# Mutating an antibody Fv against SH3 domain-binding glutamic acid-rich-like protein 3

A phenylalanine on a helix, neighboured by tyrosines on strands and ringed by charged side chains, marks this site on SH3 domain-binding glutamic acid-rich-like protein 3 from Neopterygii. The binder is an antibody Fv with a heavy chain (HC) and a light chain (LC). Every structure and every effect on binding described here comes from computation, not experiment.

Target sequence: MALTIYYSSVSGSREVKQQQTEIFQYLDSMKMKYKALDIAVSNDIKQEMRQKTGNPTAMPPQIFNGEVYCGDYAIFFQALEDRKADEFFKASSSKSSTAFC

Starting design: VH: EVQLVESGGGLVQPGGSLRLSCVASGLDISMAAMSWVRQAPGKGLEWVSAISFIRDKTYYSDSVKGRFTISRDSSMNTLYLQMDSLRVEDTAVYFCARDQLYYGDGDDYYPFGADYWGQGTLVTVSS VL: QSVVTQPPSVSAAPGQKVTISCSGGSFGDDDNYVSWYQQLPGTAPKLLIYDNSKRFSGIPDRFSGSKSGTSATLDITGLQTGDEADYYCGTLDDSTKSTVFGGGTKLTVL

Structure prediction before any mutation:
Amino acid sequence: MALTIYYSSVSGSREVKQQQTEIFQYLDSMKMKYKALDIAVSNDIKQEMRQKTGNPTAMPPQIFNGEVYCGDYAIFFQALEDRKADEFFKASSSKSSTAFC
Amino acid sequence: EVQLVESGGGLVQPGGSLRLSCVASGLDISMAAMSWVRQAPGKGLEWVSAISFIRDKTYYSDSVKGRFTISRDSSMNTLYLQMDSLRVEDTAVYFCARDQLYYGDGDDYYPFGADYWGQGTLVTVSS
Amino acid sequence: QSVVTQPPSVSAAPGQKVTISCSGGSFGDDDNYVSWYQQLPGTAPKLLIYDNSKRFSGIPDRFSGSKSGTSATLDITGLQTGDEADYYCGTLDDSTKSTVFGGGTKLTVL
């Protein structure tokens, strides 16, 4: 498992800051390993995030397992609500419209 | 666009205290892992202390543990290093830096790059 | 404390390649990541390479890093006189859970 979280340290939205914090707090409470890449201080990191999501207007936070896109906050939150966090971070092998890893 | 500016260095006697500040712009320090790194005159880099942003967990090198305290004030976007019981071997230029971290289980601190650095502030400990 | 060793100096002519090594620490561990820094005379360090091999933003591709076995390397190709600097690797010292830097390598471009 090679989790990467793209986030912004310069969010103009309290909602986005809270969403990012919830993701980090969840990962930390579950003792999961991850890399946190800040898009606010590097346009190359922001473009990497957007290229990897396949969405040229993607906004943080964005969650990856290696090269596989897990989802954004909305998908993460829904996965927790459905008690499918393991599937979210490990992803099904499916290539469907589902953003689970 | 990211700027880190250290201040508070100066000349102090052994056993004295100083407080260093690092004011950040271009990033929100409450969403960043930050560290202090020092460089004695003519010597290499030595990591001193770090603070994570997830749990405000603090980390210290053995050489400063118990004497130095790292902290931050999110409202002022400022990182601090309180240095007590200073020794001659603490003489160095002190840099603040932003760490990119790989987070592990428990209390582990796994840096994989310090991407932005300030220009440093000189601390001289001398009688 | 783990000791991280770098050669004290390297040199080469403009346009050539140098390799700077970094050894010691916990280089065989999956969760130990190497970074590389350039420090021009009288300036603060600047990140070149993070996460073993990723170039930081704005760093030209003539700088590359790798980690293998018990060592890591920084390769600099197409040397320029502006590359004269001290170069440091940084990694985790697992025994103290702190960052350790190598002793530094002075690059001279002849």
């Amino acid at each position: 498992m090679a989790l990467t979280i793209y986030y912004s340290s310069v969010s103009g939205s309290r909602e986005v800051k809270q969403q990012q914090t919830e993701i980090f707090q969840y990962l930390d409470s579950m003792k999961m390993k991850y890399k946190a890449l800040d898009i606010a201080v590097s346009n190359d990191i922001k473009q990497e995030m957007r290229q990897k999501t396949g969405n040229p207007t993607a906004m943080p936070p964005q969650i990856f397992n290696g090269e596989v896109y897990c989802g954004d906050y909305a998908i993460f939150f829904q996965a927790l609500e459905d008690r499918k966090a393991d599937e979210f971070f490990k992803a099904s092998s499916s290539k469907s419209s589902t953003a689970f890893c | 666009e990211v700027q880190l500016v250290e201040s508070g260095g100066g000349l102090v006697q052994p056993g004295g205290s100083l407080r260093l500040s690092c004011v950040a712009s271009g990033l929100d320090i409450s969403m960043a892992a930050m560290s202090w790194v020092r460089q004695a005159p003519g010597k290499g880099l030595e990591w001193v202390s770090a603070i994570s942003f997830i749990r405000d967990k603090t980390y210290y090198s053995d050489s400063v543990k118990g004497r130095f305290t790292i902290s931050r004030d999110s409202s002022m976007n400022t990182l601090y290093l309180q240095m007590d019981s200073l020794r001659v071997e603490d003489t160095a230029v002190y840099f603040c830096a932003r760490d990119q971290l790989y987070y592990g289980d428990g209390d582990d601190y796994y840096p994989f790059g310090a991407d932005y650095w300030g220009q440093g502030t000189l601390v001289t400990v001398s009688s | 404390q783990s000791v991280v060793t770098q050669p004290p100096s390297v040199s080469a002519a403009p346009g050539q390649k140098v390799t700077i090594s970094c050894s010691g620490g916990s280089f065989g561990d999956d969760d130990n990541y190497v970074s590389w820094y350039q420090q021009l005379p009288g300036t603060a360090p600047k990140l070149l390479i993070y996460d073993n091999s990723k170039r930081f933003s704005g760093i030209p591709d003539r700088f590359s890093g790798s980690k293998s076995g018990t060592s890591a390397t920084l390769d600099i190709t197409g040397l320029q006189t502006g590359d004269e600097a001290d170069y440091y690797c940084g990694t985790l010292d697992d025994s103290t859970k702190s960052t350790v830097f190598g002793g530094g390598t002075k690059l001279t471009v002849l």

Numbering runs sequentially along each chain and follows no antibody scheme. At the start, CDR-H1 meets target Y7, S9 and K17, CDR-H2 covers target F24 and D28, and CDR-H3 lies along the target strand from Y34 to D38. Each step mutates the template, meaning the best design so far.

## Step 1: HC R98F/Y102L

The HC R98F/Y102L variant is predicted to bind more loosely than the template. In CDR-H3, R98 forms a salt bridge with target D38, and Y102 rests against target Y34 and K35. The variant cannot be placed reliably. Phenylalanine cannot replace the charge pair, a plausible cost, but the effects of the mutations are not separated.

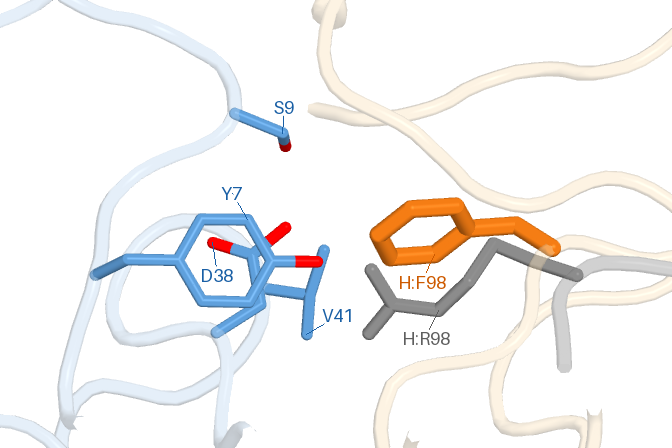
HC R98F near target S9, D38 and V41, with the old side chain gray, the new one orange and target residues blue. Throughout, dashed lines are the polar contacts of just the one model drawn; the description keeps to bonds found in a majority of the models.

## Step 2: HC M31T/D105E

The bottom line on HC M31T/D105E is poorer predicted binding. HC M31 lies against target Y7, S9 and K17, while HC D105 contacts target K31. The shorter, branched threonine may fill the methionine's space poorly, although no dependable pose is available to confirm this.

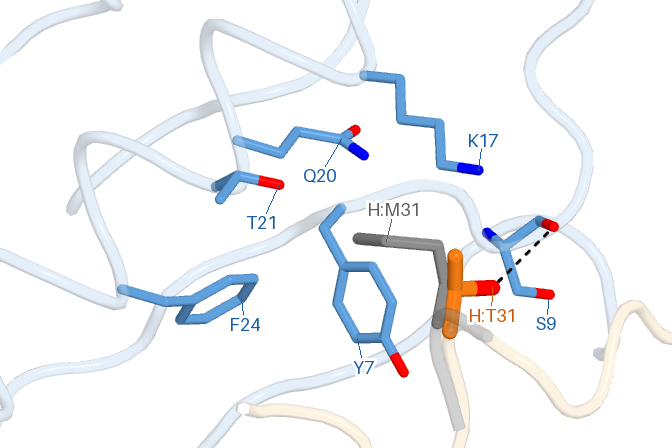
HC M31T with target Y7, S9, K17 and F24.

## Step 3: HC G106S/P111Y

Computed binding for HC G106S/P111Y is essentially unaltered. HC G106 only grazes target K31, HC P111 has no lasting contact, and neither replacement engages the target. Elsewhere, HC R55 stops packing against target D28. The mutations are not kept.

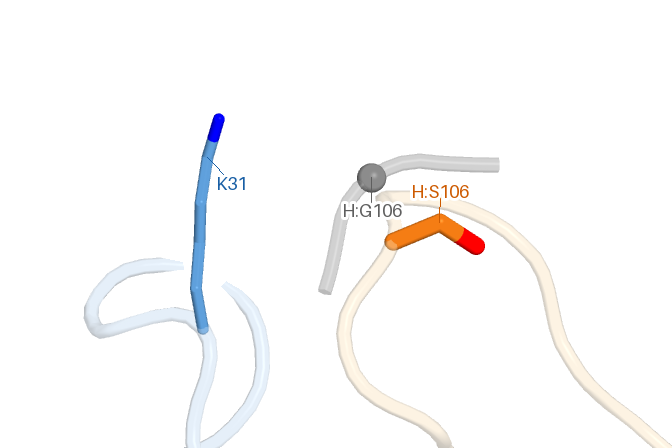
HC G106S beside target K31.

## Step 4: HC G106D and LC D31E

With HC G106D and LC D31E, the binder is expected to hold more loosely than the template. LC D31, in CDR-L1, forms a salt bridge with target K33. A longer acid might disturb that pairing, or losing glycine might strain CDR-H3, but the variant's pose is too uncertain to tell.

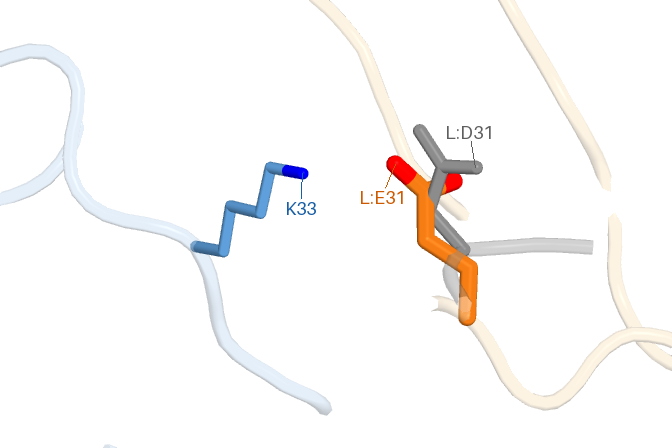
LC D31E near target K33, with the variant laid onto the template's pose.

## Step 5: HC L101F and LC Y50I

The net prediction for HC L101F with LC Y50I is unaffected binding. Where leucine skims target K35 and A36, HC F101 packs against target F24, Y34 and A36. LC framework position 50 stays marginal to target I45. Contacts form elsewhere in CDR-H3, but CDR-H1 loses hydrogen bonds to target Y7 and S9, so gains and losses may cancel. The template stands.

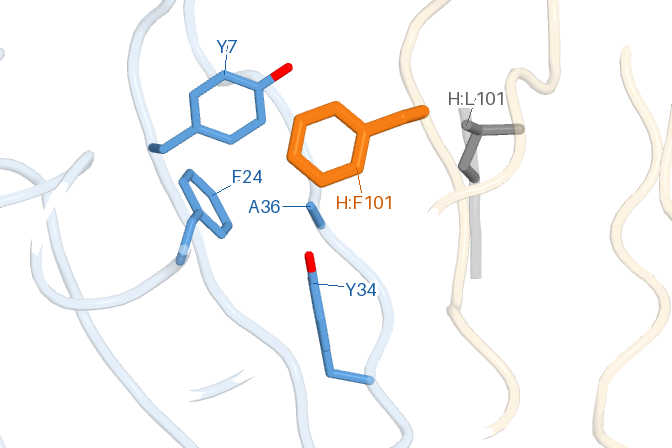
HC L101F among target Y7, F24, Y34 and A36.

## Step 6: HC L101E

For HC L101E, computed binding to the target is about the same. The glutamate makes a backbone hydrogen bond with target A36, an interaction that needs no particular side chain, and LC K54 is no longer close to the like-charged target K35. Position 101 appears tolerant of very different chemistry, and leucine stays.

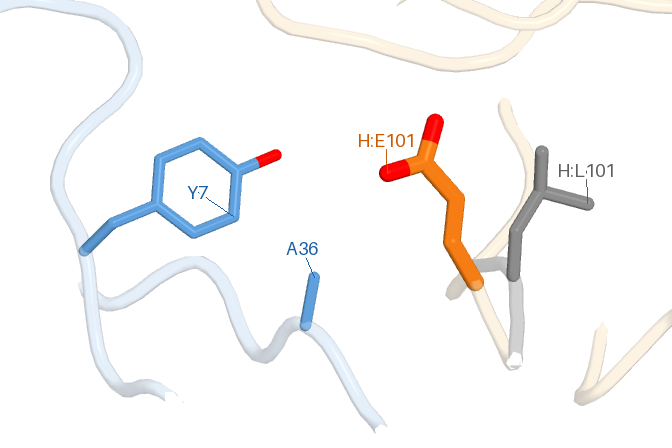
HC L101E with target Y7 and A36.

## Step 7: HC L27K/D105S

The HC L27K/D105S variant is modelled as a looser binder than the template. Replacing a peripheral CDR-H1 leucine, the lysine reaches target V10 and hydrogen-bonds to the backbone of target A40. The serine gives up the aspartate's packing on target K31. Despite new CDR-H3 contacts, HC D28 loses its backbone bond to target S9, and HC M31 and R55 lose packing, which may outweigh the gains.

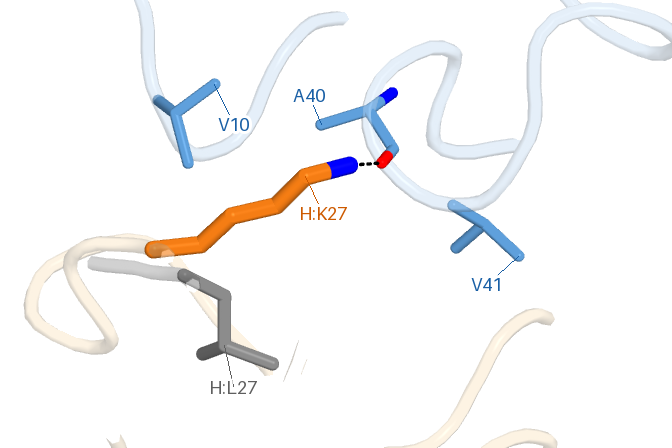
HC L27K near target V10, A40 and V41, with the old binder laid onto the new pose.

## Step 8: HC L27W/S30Y

On balance, HC L27W/S30Y leaves predicted binding unaffected. Tryptophan, like leucine, merely brushes target S9 and V10, and tyrosine forfeits the serine's hydrogen bond to target K17. Neither ring finds a surface to settle on, and neither is kept.

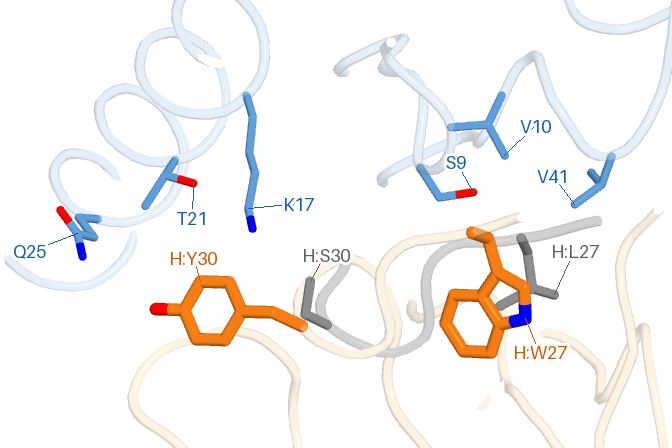
HC L27W/S30Y with target S9, V10, K17 and T21.

## Step 9: HC A32S and LC T99P

Computed for HC A32S with LC T99P is tighter binding to the target. The CDR-H1 serine lightly touches target Y7 and S9, little more than alanine does, and LC position 99 in CDR-L3 has no stable contact before or after. Direct contacts therefore do not explain the gain.

The effect may be indirect: LC Y33 now packs against target K35, and LC K54 trades its proximity to that lysine for a salt bridge with target E48. Both mutations enter the template.

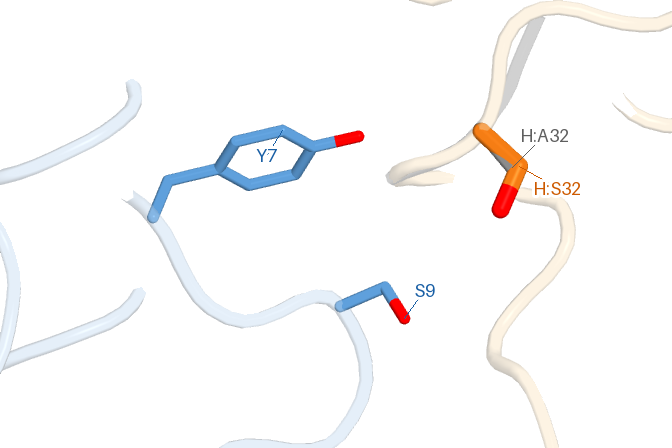
HC A32S beside target Y7 and S9.

## Step 10: HC D28F

The HC D28F variant is predicted to bind more loosely than the new template. The backbone hydrogen bond to target S9 survives and the ring meets target V10, but the salt bridge to target K17 disappears. This single mutation suggests that the charge pair is worth more than the added nonpolar contact.

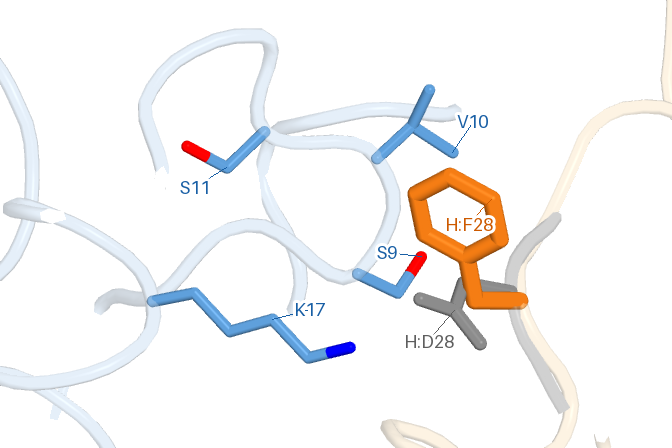
HC D28F with target S9, V10 and K17.

## Step 11: HC S32A/D105Y

The bottom line on HC S32A/D105Y is no clear change in predicted binding. The restored alanine grazes target Y7. Tyrosine lies against target K33, whereas the aspartate in this template only skirts target K31 and K33. Either HC S32 matters little or the tyrosine offsets its removal. The template keeps HC S32 and D105.

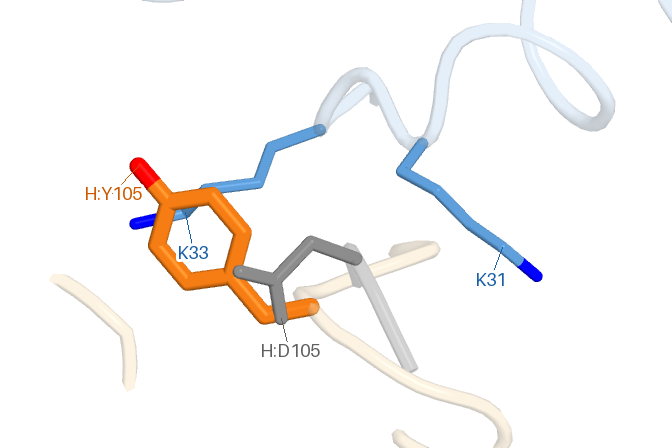
HC D105Y near target K31 and K33.

## Step 12: HC Y102L/Y103E

Computed binding for HC Y102L/Y103E is about level with the template. Packing at HC position 102 moves from target K33 and Y34 to K35. HC E103 retains the tyrosine's backbone hydrogen bond and packing with target Y34, although it brings a like charge near target D28. Backbone pairing may matter more here than the rings do. Neither mutation is carried forward.

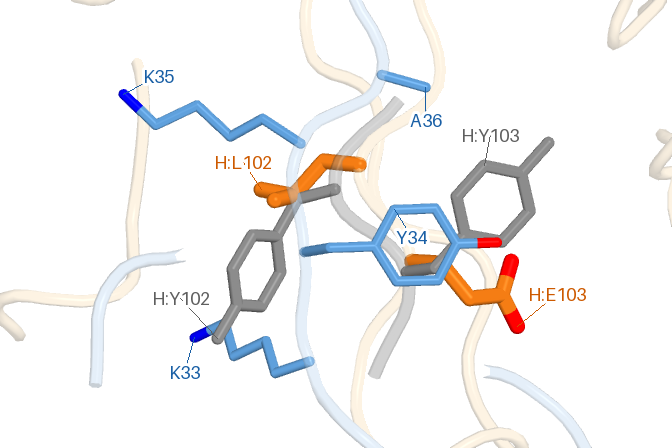
HC Y102L/Y103E along target K33, Y34, K35 and A36.

## Step 13: HC G26D/Y116F

The HC G26D/Y116F variant is expected to bind on par with the template. HC position 26 remains at the fringe, near target V10. Phenylalanine preserves the packing against target V41 but lacks the hydroxyl that bonds to its backbone. The salt bridge from LC K54 to target E48 also goes, with no evident net cost. The template is unchanged.

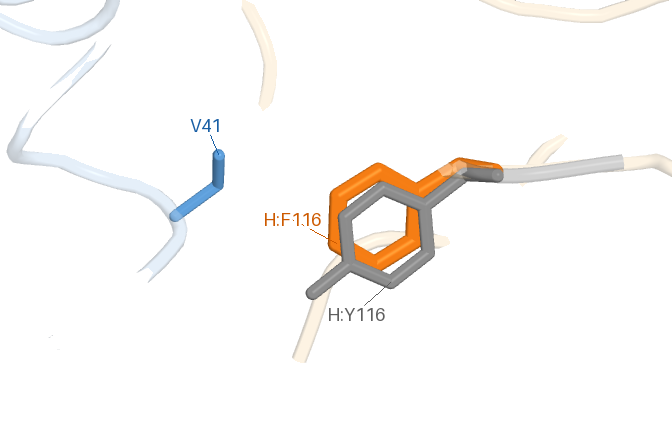
HC Y116F beside target V41.

## Step 14: HC K57R

The prediction for HC K57R comes down to improved binding. The CDR-H2 lysine has no persistent contact, whereas arginine forms a salt bridge with target D28 on the helix. Its longer reach and broad guanidinium group probably make the carboxylate easier to engage. HC R57 joins the template.

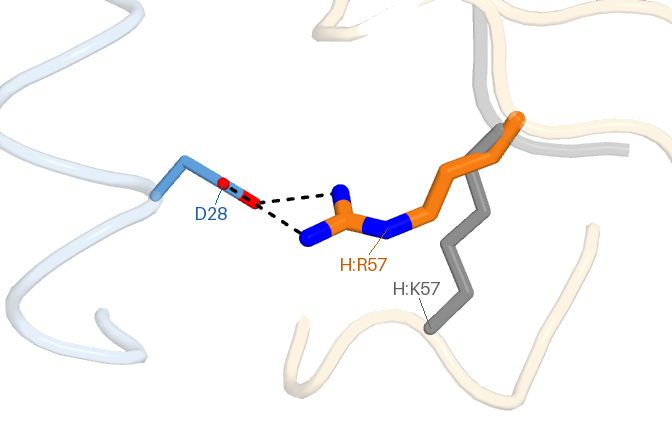
HC K57R with target D28.

## Step 15: HC G104N/F112L

For HC G104N/F112L, computed binding to the target is tighter. Glycine only brushes target M32 and K33, while asparagine hydrogen-bonds to target D28, pairs backbone to backbone with target Y34 and packs against it. HC L112 keeps the phenylalanine's contact with target K35 but not with L37. The asparagine's contacts offer the likelier explanation, though neither mutation is tested alone. Both are carried forward.

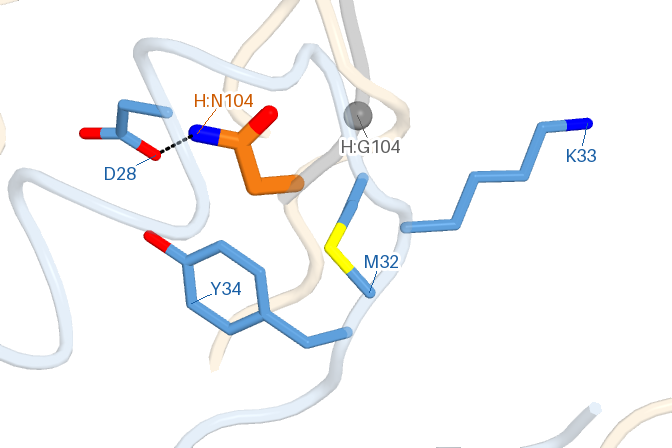
HC G104N with target D28, M32, K33 and Y34.

## Step 16: HC S30Q/M31S

The HC S30Q/M31S variant is modelled as binding more loosely than the template. Glutamine loses the serine's hydrogen bond to target K17, and the small HC S31 touches target S9 without the methionine's packing on K17. New contacts from HC R98 and LC Y50 apparently fail to compensate. Since losing that hydrogen bond is tolerated in step 8, the methionine may be the greater loss.

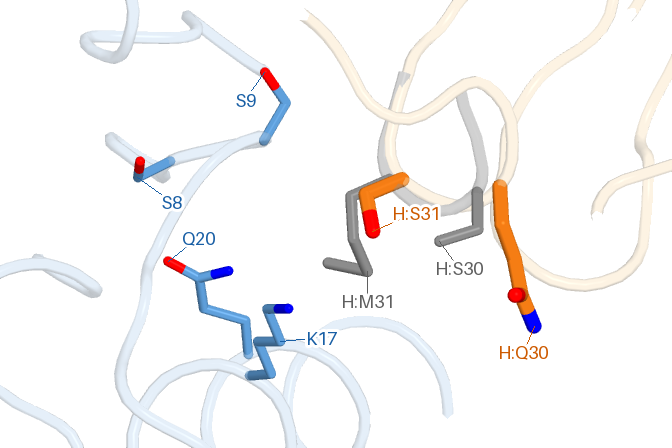
HC S30Q/M31S near target S8, S9, K17 and Q20.

## Step 17: HC I54T

The bottom line on HC I54T is far poorer predicted binding. Threonine still contacts target F24 and adds a hydrogen bond to target D28, while LC S57 loses its bond to target D44. A smaller, more polar side chain probably covers the phenylalanine less well than isoleucine does, although the contacts do not fully explain so large a drop.

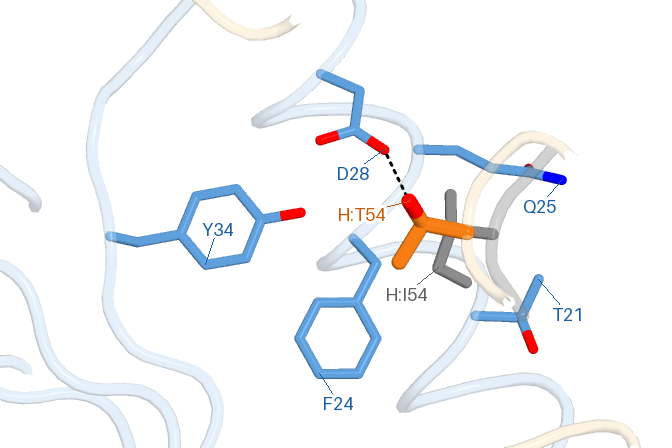
HC I54T with target F24, Q25, D28 and Y34.

## The resulting design

The best design is the template from step 15, which carries HC A32S/K57R/G104N/F112L and LC T99P. It is predicted to bind far better than the starting design, and its interface is modelled with confidence.

Final design: VH: EVQLVESGGGLVQPGGSLRLSCVASGLDISMSAMSWVRQAPGKGLEWVSAISFIRDRTYYSDSVKGRFTISRDSSMNTLYLQMDSLRVEDTAVYFCARDQLYYNDGDDYYPLGADYWGQGTLVTVSS VL: QSVVTQPPSVSAAPGQKVTISCSGGSFGDDDNYVSWYQQLPGTAPKLLIYDNSKRFSGIPDRFSGSKSGTSATLDITGLQTGDEADYYCGTLDDSTKSPVFGGGTKLTVL

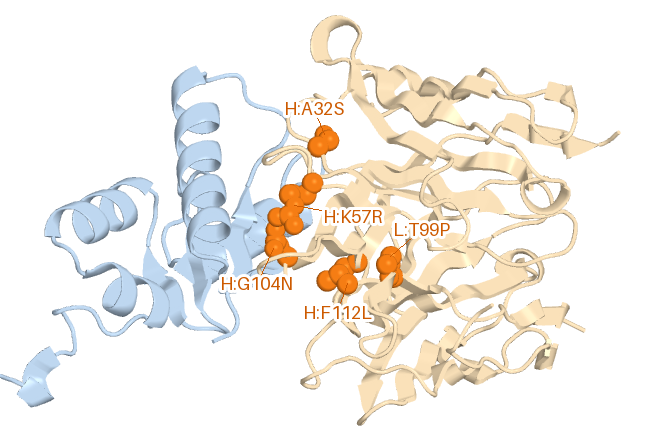
The whole final complex, with the target pale blue, the binder pale orange and side chains that differ from the start as orange spheres.

## What this target wants from a binder

The predictions favor nonpolar cover for target F24, supplied by HC F53 and I54, with polar partners for target D28 placed at other positions. Arginine at HC 57 and asparagine at HC 104 each reach that aspartate when introduced, although only the asparagine's contact is evident in the final model.

Along the target strand, they favor backbone pairing, with HC Q100, Y102 and N104 bonded to target D38, A36 and Y34, respectively. Complementary charges surround this core: HC D28 with target K17, HC R98 with target D38, HC D107 with target K31, LC D51 with target K35 and LC K54 with target E48. A long nonpolar side chain at HC 31 also appears to suit target K17.

The clearest changes to avoid are a small polar residue at HC 54 and loss of the acid at HC 28. Shortening HC M31 or replacing HC R98 also looks unfavorable, though only from paired mutations. Variants that add aromatic bulk at HC 27, 30 or 111 bring no predicted gain.